A tyrosine at the end of a helix, directly after another tyrosine, marks this site on the HTH-type transcriptional regulator ywnA, from the Terrabacteria group. The binder is an antibody Fv. Every structure and binding effect described here comes from computation, and none has been measured.

Target: MDTKFAQAIHALVYISETTEIASSQALAKSVGTNPSHIRKITSMLKQAALIESSQGKAGFTLVKPKESITLAEIYQAVHPDKYLFNLHQTPHPQCPIGKRISLVLKPTFDQFKQDLANSLGTKTLSQLIDDLYYSTNNSTL

Starting design: VH: QVQLVQSGAEVKKPGASVKVSCKAFGYTFTGYPMHWVRQAPGQGLEWVGWILPKTGNTNYAQKFQGRVTMTRDTSISTAYMELSRLRSDDTAVYYCARGLRETLYLAIWGQGTMVTVSS VL: DIQMTQSPSSVSASVGDRVTIACRASESLLHARNWYQQRPGKAPQLLIYAISTLHSGVPSRFSGSGSGTDFTLTINSLQPEDFATYYCQQAELGTSTFGGGTKLEIK

A model of the two together, with the target as the first chain:
């Protein structure tokens, strides 16, 4: 399981809430990763129309209000072509289970993907930011 | 109409406790944080803490740790602040204020409750 | 913890003047910087949130700005109804801090 989703959320929270210039270097430092990796993340977020570059200065800003950005949009921005639950490819063609297992698993996995997409669509960036402001060092993790 | 209505003025002796209530009207009580802010006579605003009515989670300013307890009763949409071991310098107007979903800004304020601590 | 310095503590000005009130945080990296107006005997009222966003119903003569650790409230063309005390606020993660206040007296 990669961490791009969490890193994208972290980057968006930083871009939304910091008064400092949200440059690739600042984002990489805050996220705890290298600048090359953070540039991959910001490129995906730009392509998804979630962030834009500031004219005349290094730095990013949100394209639309944090209340309008769903976790589903963020997830899709960094996982546009990936399946969450992948089917194994070539089961043994002469096994009775192997012939049928993908036909059985696909509807179940599609339902799981749909349930996740629906759940992610009900949560916004602003709600996560509220949780951040209403946290403690020793709050429930 | 969204409003916060607080309990009436209190007079207490040093060493006692006081419990101030704040009843919410016109919105979903569990959907928004509740803050408490006090103001001594002639002085500025001082943040006391917040409670999340949905969970009961709280956070207090360091100055009040160990003396303040914030609670709520979601069945009657009411938040409470209790301050113990009162001193004369706890004499103040105590406000509840509703936070909004982001940035901790306080858009809706109660009318205030005067708490007087005197011997 | 953030320490807040609000200045001046009081100011006298005439109707029509431009008044600037400043807050300096000991550190701050967050946009959660707000301004409140309190008239005598009343609860505080939100004026500006997120550094520069006017709350609904606030006249356009009020404005906010800020960079780094500093943020300001400016009142252009002071009106008689602007007699009040003004407070800045900086939200941290988990906590909040108010400035000491600025009493605005109209000459």
């Amino acid at each position: 399981m990669d961490t791009k989703f969490a890193q994208a959320i972290h980057a968006l929270v930083y871009i939304s809430e910091t008064t400092e210039i949200a440059s690739s270097q600042a984002l990489a430092k805050s996220v705890g990763t290298n600048p090359s990796h953070i540039r991959k993340i910001t490129s995906m977020l730009k392509q998804a129309a979630l962030i834009e570059s500031s004219q005349g200065k290094a730095g990013f800003t949100l394209v639309k209000p944090k209340e309008s950005i769903t976790l589903a949009e963020i997830y899709q921005a960094v996982h546009p072509d990936k399946y969450l639950f992948n089917l194994h490819q070539t089961p043994h063609p002469q096994c009775p289970i192997g012939k049928r297992i993908s036909l059985v698993l696909k509807p179940t996995f599609d339902q799981f993907k749909q349930d996740l997409a629906n759940s992610l669509g009900t949560k916004t960036l602003s709600q996560l930011i509220d949780d951040l402001y209403y946290s403690t060092n020793n709050s429930t993790l | 109409q969204v409003q916060l209505v607080q309990s009436g003025a209190e007079v207490k002796k040093p060493g006692a406790s006081v419990k101030v209530s704040c009843k919410a009207f016109g919105y979903t009580f569990t959907g928004y944080p509740m803050h408490w802010v006090r103001q001594a006579p002639g002085q500025g605003l001082e943040w006391v803490g917040w409670i999340l009515p949905k969970t009961g989670n709280t956070n207090y300013a360091q100055k009040f740790q160990g003396r303040v307890t914030m609670t709520r009763d979601t069945s009657i949409s009411t938040a409470y602040m209790e301050l113990s071991r009162l001193r004369s310098d706890d004499t103040a107007v105590y406000y509840c204020a509703r936070g909004l979903r982001e940035t901790l800004y306080l858009a809706i304020w109660g009318q205030g409750t005067m708490v007087t601590v005197s011997s | 913890d953030i320490q807040m310095t609000q200045s001046p503590s009081s100011v006298s000005a005439s109707v029509g003047d431009r008044v600037t009130i400043a807050c300096r945080a000991s550190e701050s990296l967050l946009h959660a910087r707000n301004w409140y107006q309190q008239r005598p005997g009343k609860a505080p009222q939100l004026l500006i949130y997120a550094i520069s966003t006017l709350h609904s119903g606030v006249p356009s003569r009020f404005s906010g700005s800020g960079s780094g650790t500093d943020f300001t409230l400016t009142i252009n063309s002071l009106q008689p109804e602007d007699f009040a005390t003004y407070y800045c606020q900086q939200a941290e993660l988990g906590t909040s801090t108010f400035g000491g206040g600025t009493k605005l007296e109209i000459k």

Numbering is sequential along each chain and follows no antibody scheme. At the start, heavy Pro33, His35, Trp50 and Leu52 surround target Tyr134, while the light chain meets target Tyr133 and the stretch from Ser16 to Glu20. Each round changes the best design so far, called the reference.

What happens with heavy T103A, in CDR-H3?

Prediction: The change is predicted to be neutral. Threonine only grazes target Lys66 and Asp130, and alanine just as lightly brushes Asp130 and Tyr134. A backbone hydrogen bond between light Leu29 and target Thr18 also disappears. The threonine side chain seems to contribute little, and the reference stays.

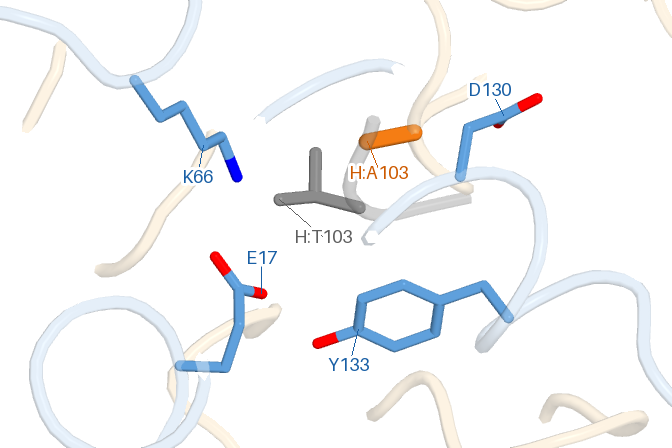
Heavy T103A, with the old side chain gray, the new one orange, and target Glu17, Lys66, Asp130 and Tyr133 blue. Dashes in these pictures mark polar contacts in a single prediction; only those that persist from model to model count as bonds in the text.

How does heavy P33L, in CDR-H1, fare?

Prediction: Predicted affinity is much lower. Proline rests against target Tyr134, whereas the leucine variant cannot be placed reliably. A compact, rigid ring probably fits beside the tyrosine where a longer side chain would crowd it. Proline is kept.

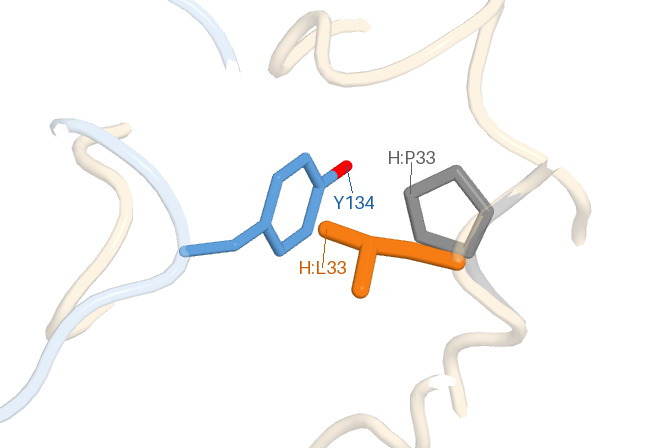
Heavy P33L laid onto the reference pose, with target Tyr134.

What does light G94L do in CDR-L3?

Prediction: It is computed to be strongly unfavorable. The glycine backbone hydrogen-bonds to the backbone of target Tyr133, and so close an approach may leave no room for a side chain. The variant yields no dependable structure to check this against, and glycine remains.

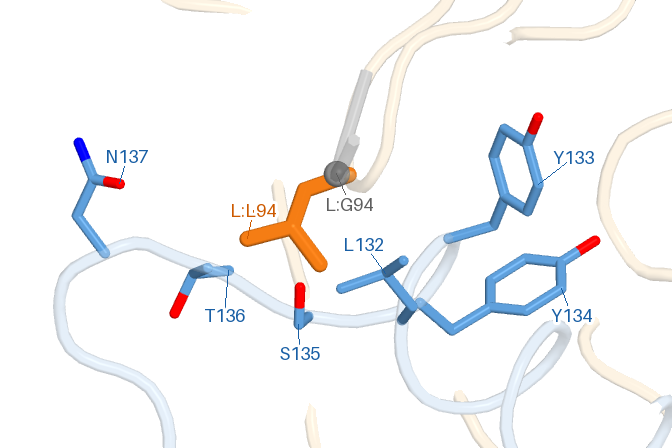
Light G94L laid onto the reference pose, with target Leu132 through Asn137.

What about light L30F/H31Y, in CDR-L1?

Prediction: The pair is predicted to be highly deleterious. Light Leu30 lies against target Glu17 and Tyr133. Light His31 hydrogen-bonds to the backbone of target Ser16 and Thr18, and pairs its own backbone with that of Glu17. Larger rings may disturb this fit, but the new arrangement is uncertain and neither change is isolated. Both are dropped.

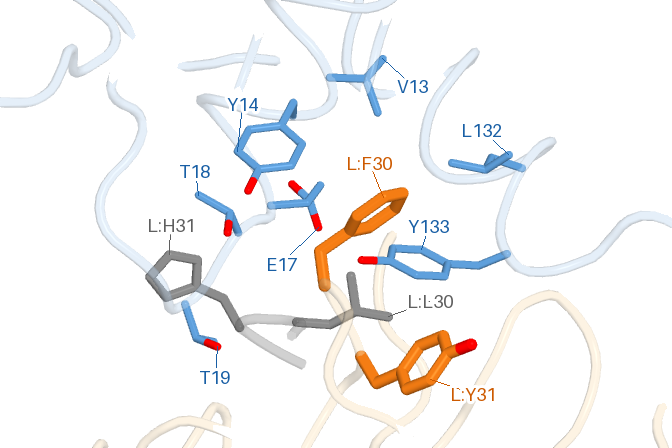
Light L30F/H31Y, with target residues including Glu17, Thr18, Thr19 and Tyr133.

How does CDR-L3 respond to light L93V/G94P?

Prediction: Predicted affinity is far lower. In the reference, light Leu93 contacts target Leu132 and Tyr133, beside the backbone bond from light Gly94. The variant's position is unresolved. Valine has less reach, while proline restricts the backbone and lacks an amide hydrogen, so either could be responsible. Neither is kept.

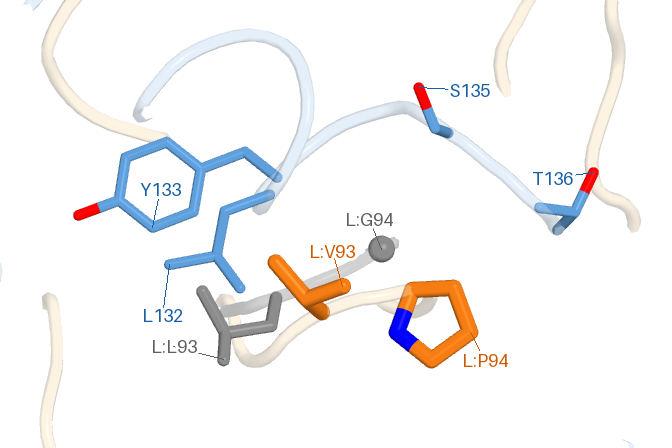
Light L93V/G94P, with target Leu132, Tyr133, Ser135 and Thr136.

What follows from light E92F, in the same loop?

Prediction: This change is computed to be unfavorable. Glutamate makes only glancing contact with target Tyr133, and the phenylalanine variant has no trustworthy placement, so the contacts do not explain the result. The reference stands.

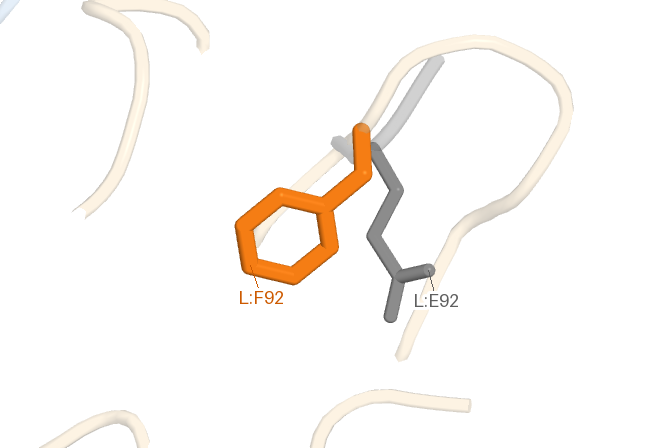
Light E92F, with no target residue near enough to be drawn.

Where does light L29Q, in CDR-L1, leave the design?

Prediction: Its predicted affinity is lower. Leucine leans on target Glu20 and makes backbone hydrogen bonds with Thr18 and Thr19. Glutamine could in principle keep those bonds, so the loss may reflect leucine's packing or its influence on loop shape, although the new contacts are unknown. Leucine stays.

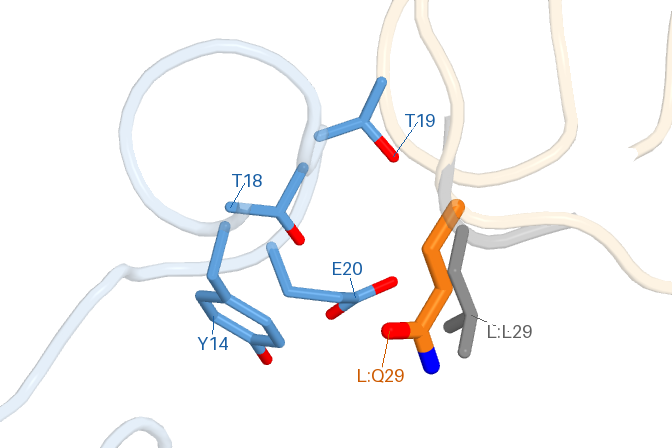
Light L29Q, with target Tyr14, Thr18, Thr19 and Glu20.

What comes of heavy G99T/E102R, in CDR-H3?

Prediction: Together they are predicted to be neutral. Heavy Glu102 touches target Lys66 and makes a backbone hydrogen bond with Asp130, but sits near the like charge of Glu67. Arginine instead forms a salt bridge with target Asp131, and heavy Thr103 gains a backbone hydrogen bond with target Tyr134. Heavy residue 99 only skims Tyr134 in either form. Gains and losses may cancel, and the pair is not adopted.

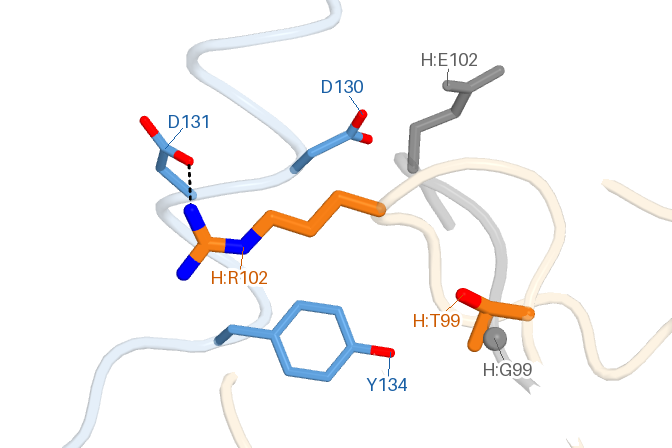
Heavy G99T/E102R, with the old binder laid onto the new pose beside target Asp130, Asp131 and Tyr134.

What if the changes are heavy L104D/light H31S?

Prediction: The combination is computed to be very unfavorable. Heavy Leu104 sits against target Tyr133 and Tyr134, where burying an aspartate would probably be costly. Serine may be too short to reach the target backbone as light His31 does. No reliable complex emerges, the effects cannot be separated, and both changes are discarded.

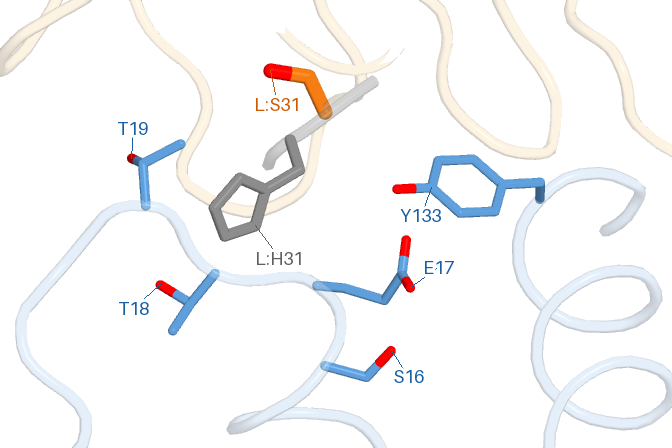
Light H31S laid onto the reference pose, with target Ser16 through Thr19 and Tyr133.

How does heavy T103F/light L30F compare?

Prediction: It is predicted to be deleterious. Heavy Thr103 hardly engages the target, while light Leu30 fits against target Glu17 and Tyr133. Either phenylalanine might be too bulky, but the variant's geometry is too uncertain to tell. The reference is unchanged.

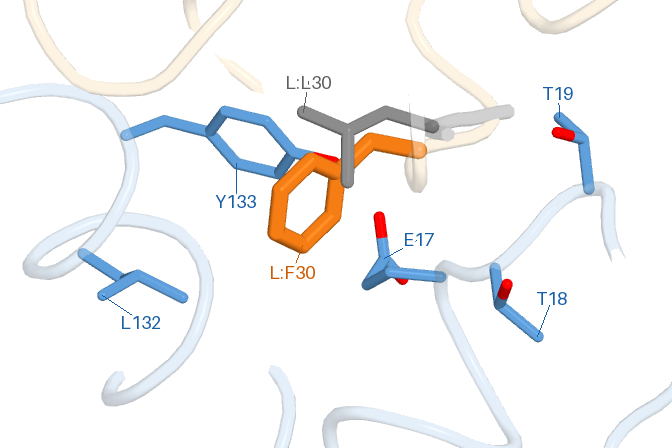
Light L30F, with target Glu17, Thr18, Thr19, Leu132 and Tyr133.

What is the effect of light L29S?

Prediction: Predicted affinity is lower. Leucine's contacts run from target Thr18 to Glu20, and the serine variant cannot be positioned with confidence. Since glutamine and serine both fall short, a sizeable nonpolar side chain seems to suit this position. Leucine is retained.

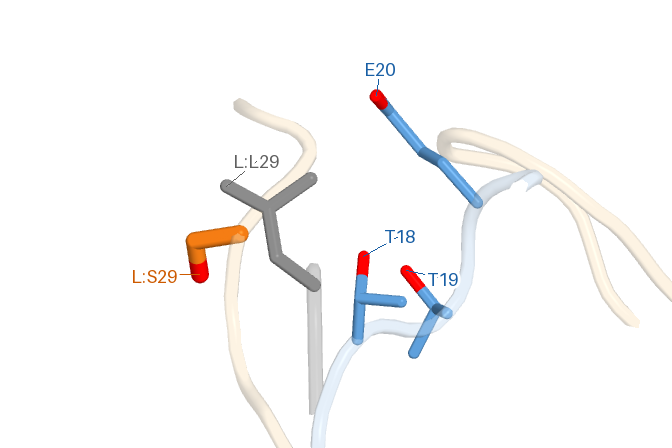
Light L29S, with target Thr18, Thr19 and Glu20.

What happens with heavy E102R/light A91V?

Prediction: The pair is computed to be favorable. Heavy Arg102 gives up glutamate's contacts, and its like-charge neighbor, to lie against target Asp130 and form a salt bridge with Asp131. In CDR-L3, valine packs against target Tyr133, which alanine scarcely reaches. Heavy Arg101 gains a salt bridge with target Glu67, heavy Asn57 a hydrogen bond to the backbone of target Thr140, and heavy Thr103 a backbone hydrogen bond with target Tyr134.

Because E102R is neutral alongside G99T, the valine is a plausible contributor, but neither change is tested alone. This design becomes the reference.

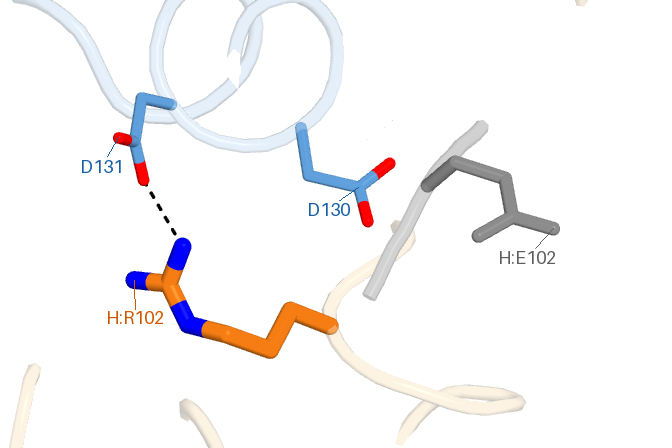
Heavy E102R, with the old binder laid onto the new pose beside target Asp130 and Asp131.

How does this reference respond to light H31F?

Prediction: The change is predicted to be severely deleterious. Histidine hydrogen-bonds to the backbone of target Ser16 and Thr18, which a phenylalanine side chain cannot do. That is a likely cause, although the variant has no settled placement. The change is dropped.

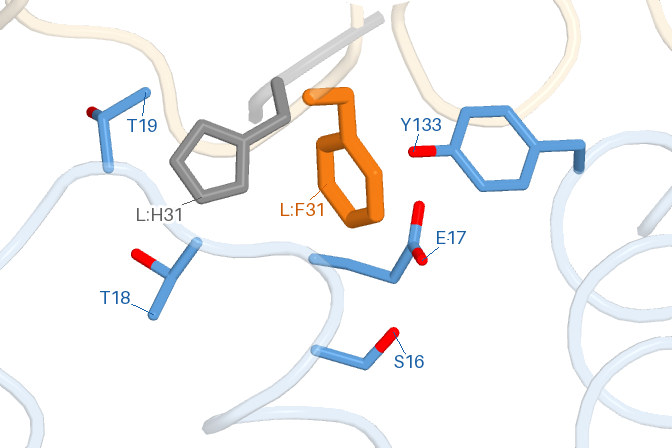
Light H31F laid onto the reference pose, with target Ser16 through Thr19 and Tyr133.

How does it respond to light H31K?

Prediction: Predicted affinity is higher. Lysine keeps the hydrogen bond to the backbone of target Ser16 and the main-chain pairing with Glu17. It loses histidine's bond to Thr18 but lies along Glu17, Thr18 and Thr19. A long, flexible donor may reach this backbone more comfortably than a ring or a short serine. Lysine is carried forward.

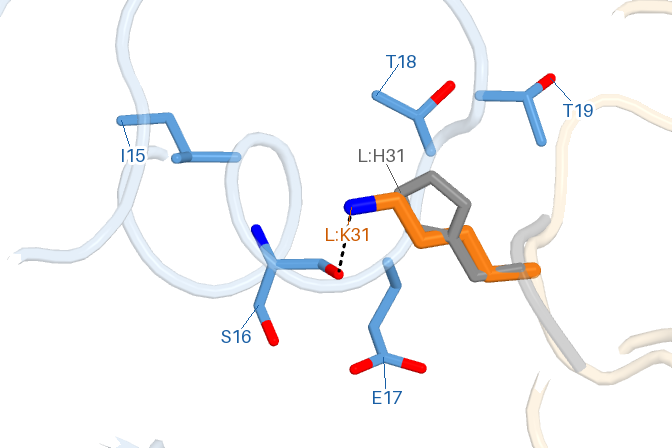
Light H31K, with target Ile15 through Thr19.

What does heavy L52F/L104V do?

Prediction: The pair is predicted to be beneficial. In CDR-H2, leucine touches target Tyr134, whereas phenylalanine meets target Leu141, as heavy Pro33 and Trp50 now also do. Valine preserves the packing of heavy Leu104 on both target tyrosines. Light Ser28 gains a backbone hydrogen bond with target Thr19 as light Leu29 loses one. Packing is also lost between heavy Trp50 and target Thr136, and between heavy Arg102 and target Asp130. The nonpolar cluster around Leu141 may outweigh these losses, though neither change can be credited alone. Both are kept.

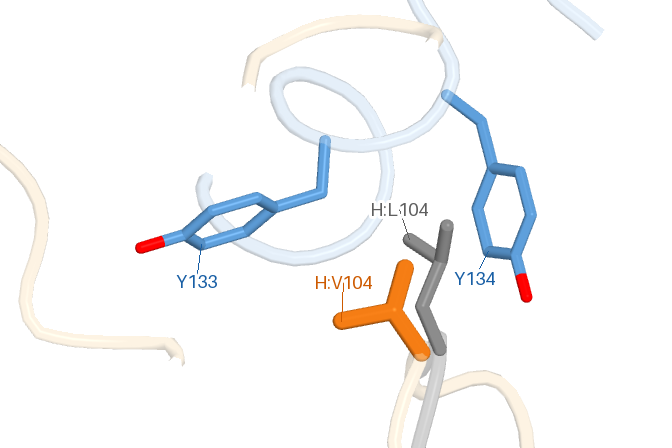
Heavy L104V, with target Tyr133 and Tyr134.

The best design overall carries heavy L52F/E102R/L104V and light H31K/A91V. Its predicted affinity is much higher than that of the start, and its interface is modelled with moderate confidence.

Final design: VH: QVQLVQSGAEVKKPGASVKVSCKAFGYTFTGYPMHWVRQAPGQGLEWVGWIFPKTGNTNYAQKFQGRVTMTRDTSISTAYMELSRLRSDDTAVYYCARGLRRTVYLAIWGQGTMVTVSS VL: DIQMTQSPSSVSASVGDRVTIACRASESLLKARNWYQQRPGKAPQLLIYAISTLHSGVPSRFSGSGSGTDFTLTINSLQPEDFATYYCQQVELGTSTFGGGTKLEIK

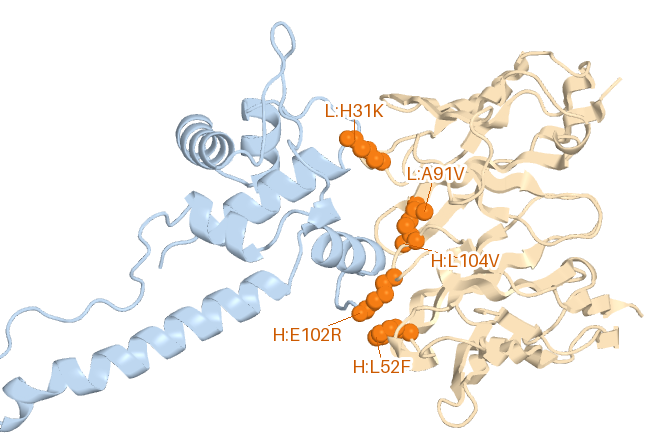
The final complex, with the target pale blue, the binder pale orange, and side chains that differ from the start as orange spheres.

What, then, does this target want from a binder? The predictions favor a close, mostly nonpolar fit around its paired tyrosines. Target Tyr134 takes a compact heavy Pro33, an aromatic Trp50 and a hydrogen-bonding His35. Target Tyr133 takes aliphatic side chains at light 30, 32, 91 and 93, with glycine at light 94 for backbone pairing. An aliphatic residue at heavy 104 spans both rings, and the aromatic heavy Phe52 helps cover target Leu141.

Along target Ser16 to Glu20, the predictions favor backbone hydrogen bonds, leucine at light 29 and a flexible donor, lysine, at light 31. Arginine at heavy 102 is compatible with the acidic target surface nearby, but its own benefit is unproven and its salt bridge is not among the main final contacts.

The predictions argue against leucine at heavy 33 or light 94, phenylalanine at light 31 or 92, and glutamine or serine at light 29. With less certainty, because these appear only in pairs, they also discourage aspartate at heavy 104, proline at light 94 and phenylalanine at light 30.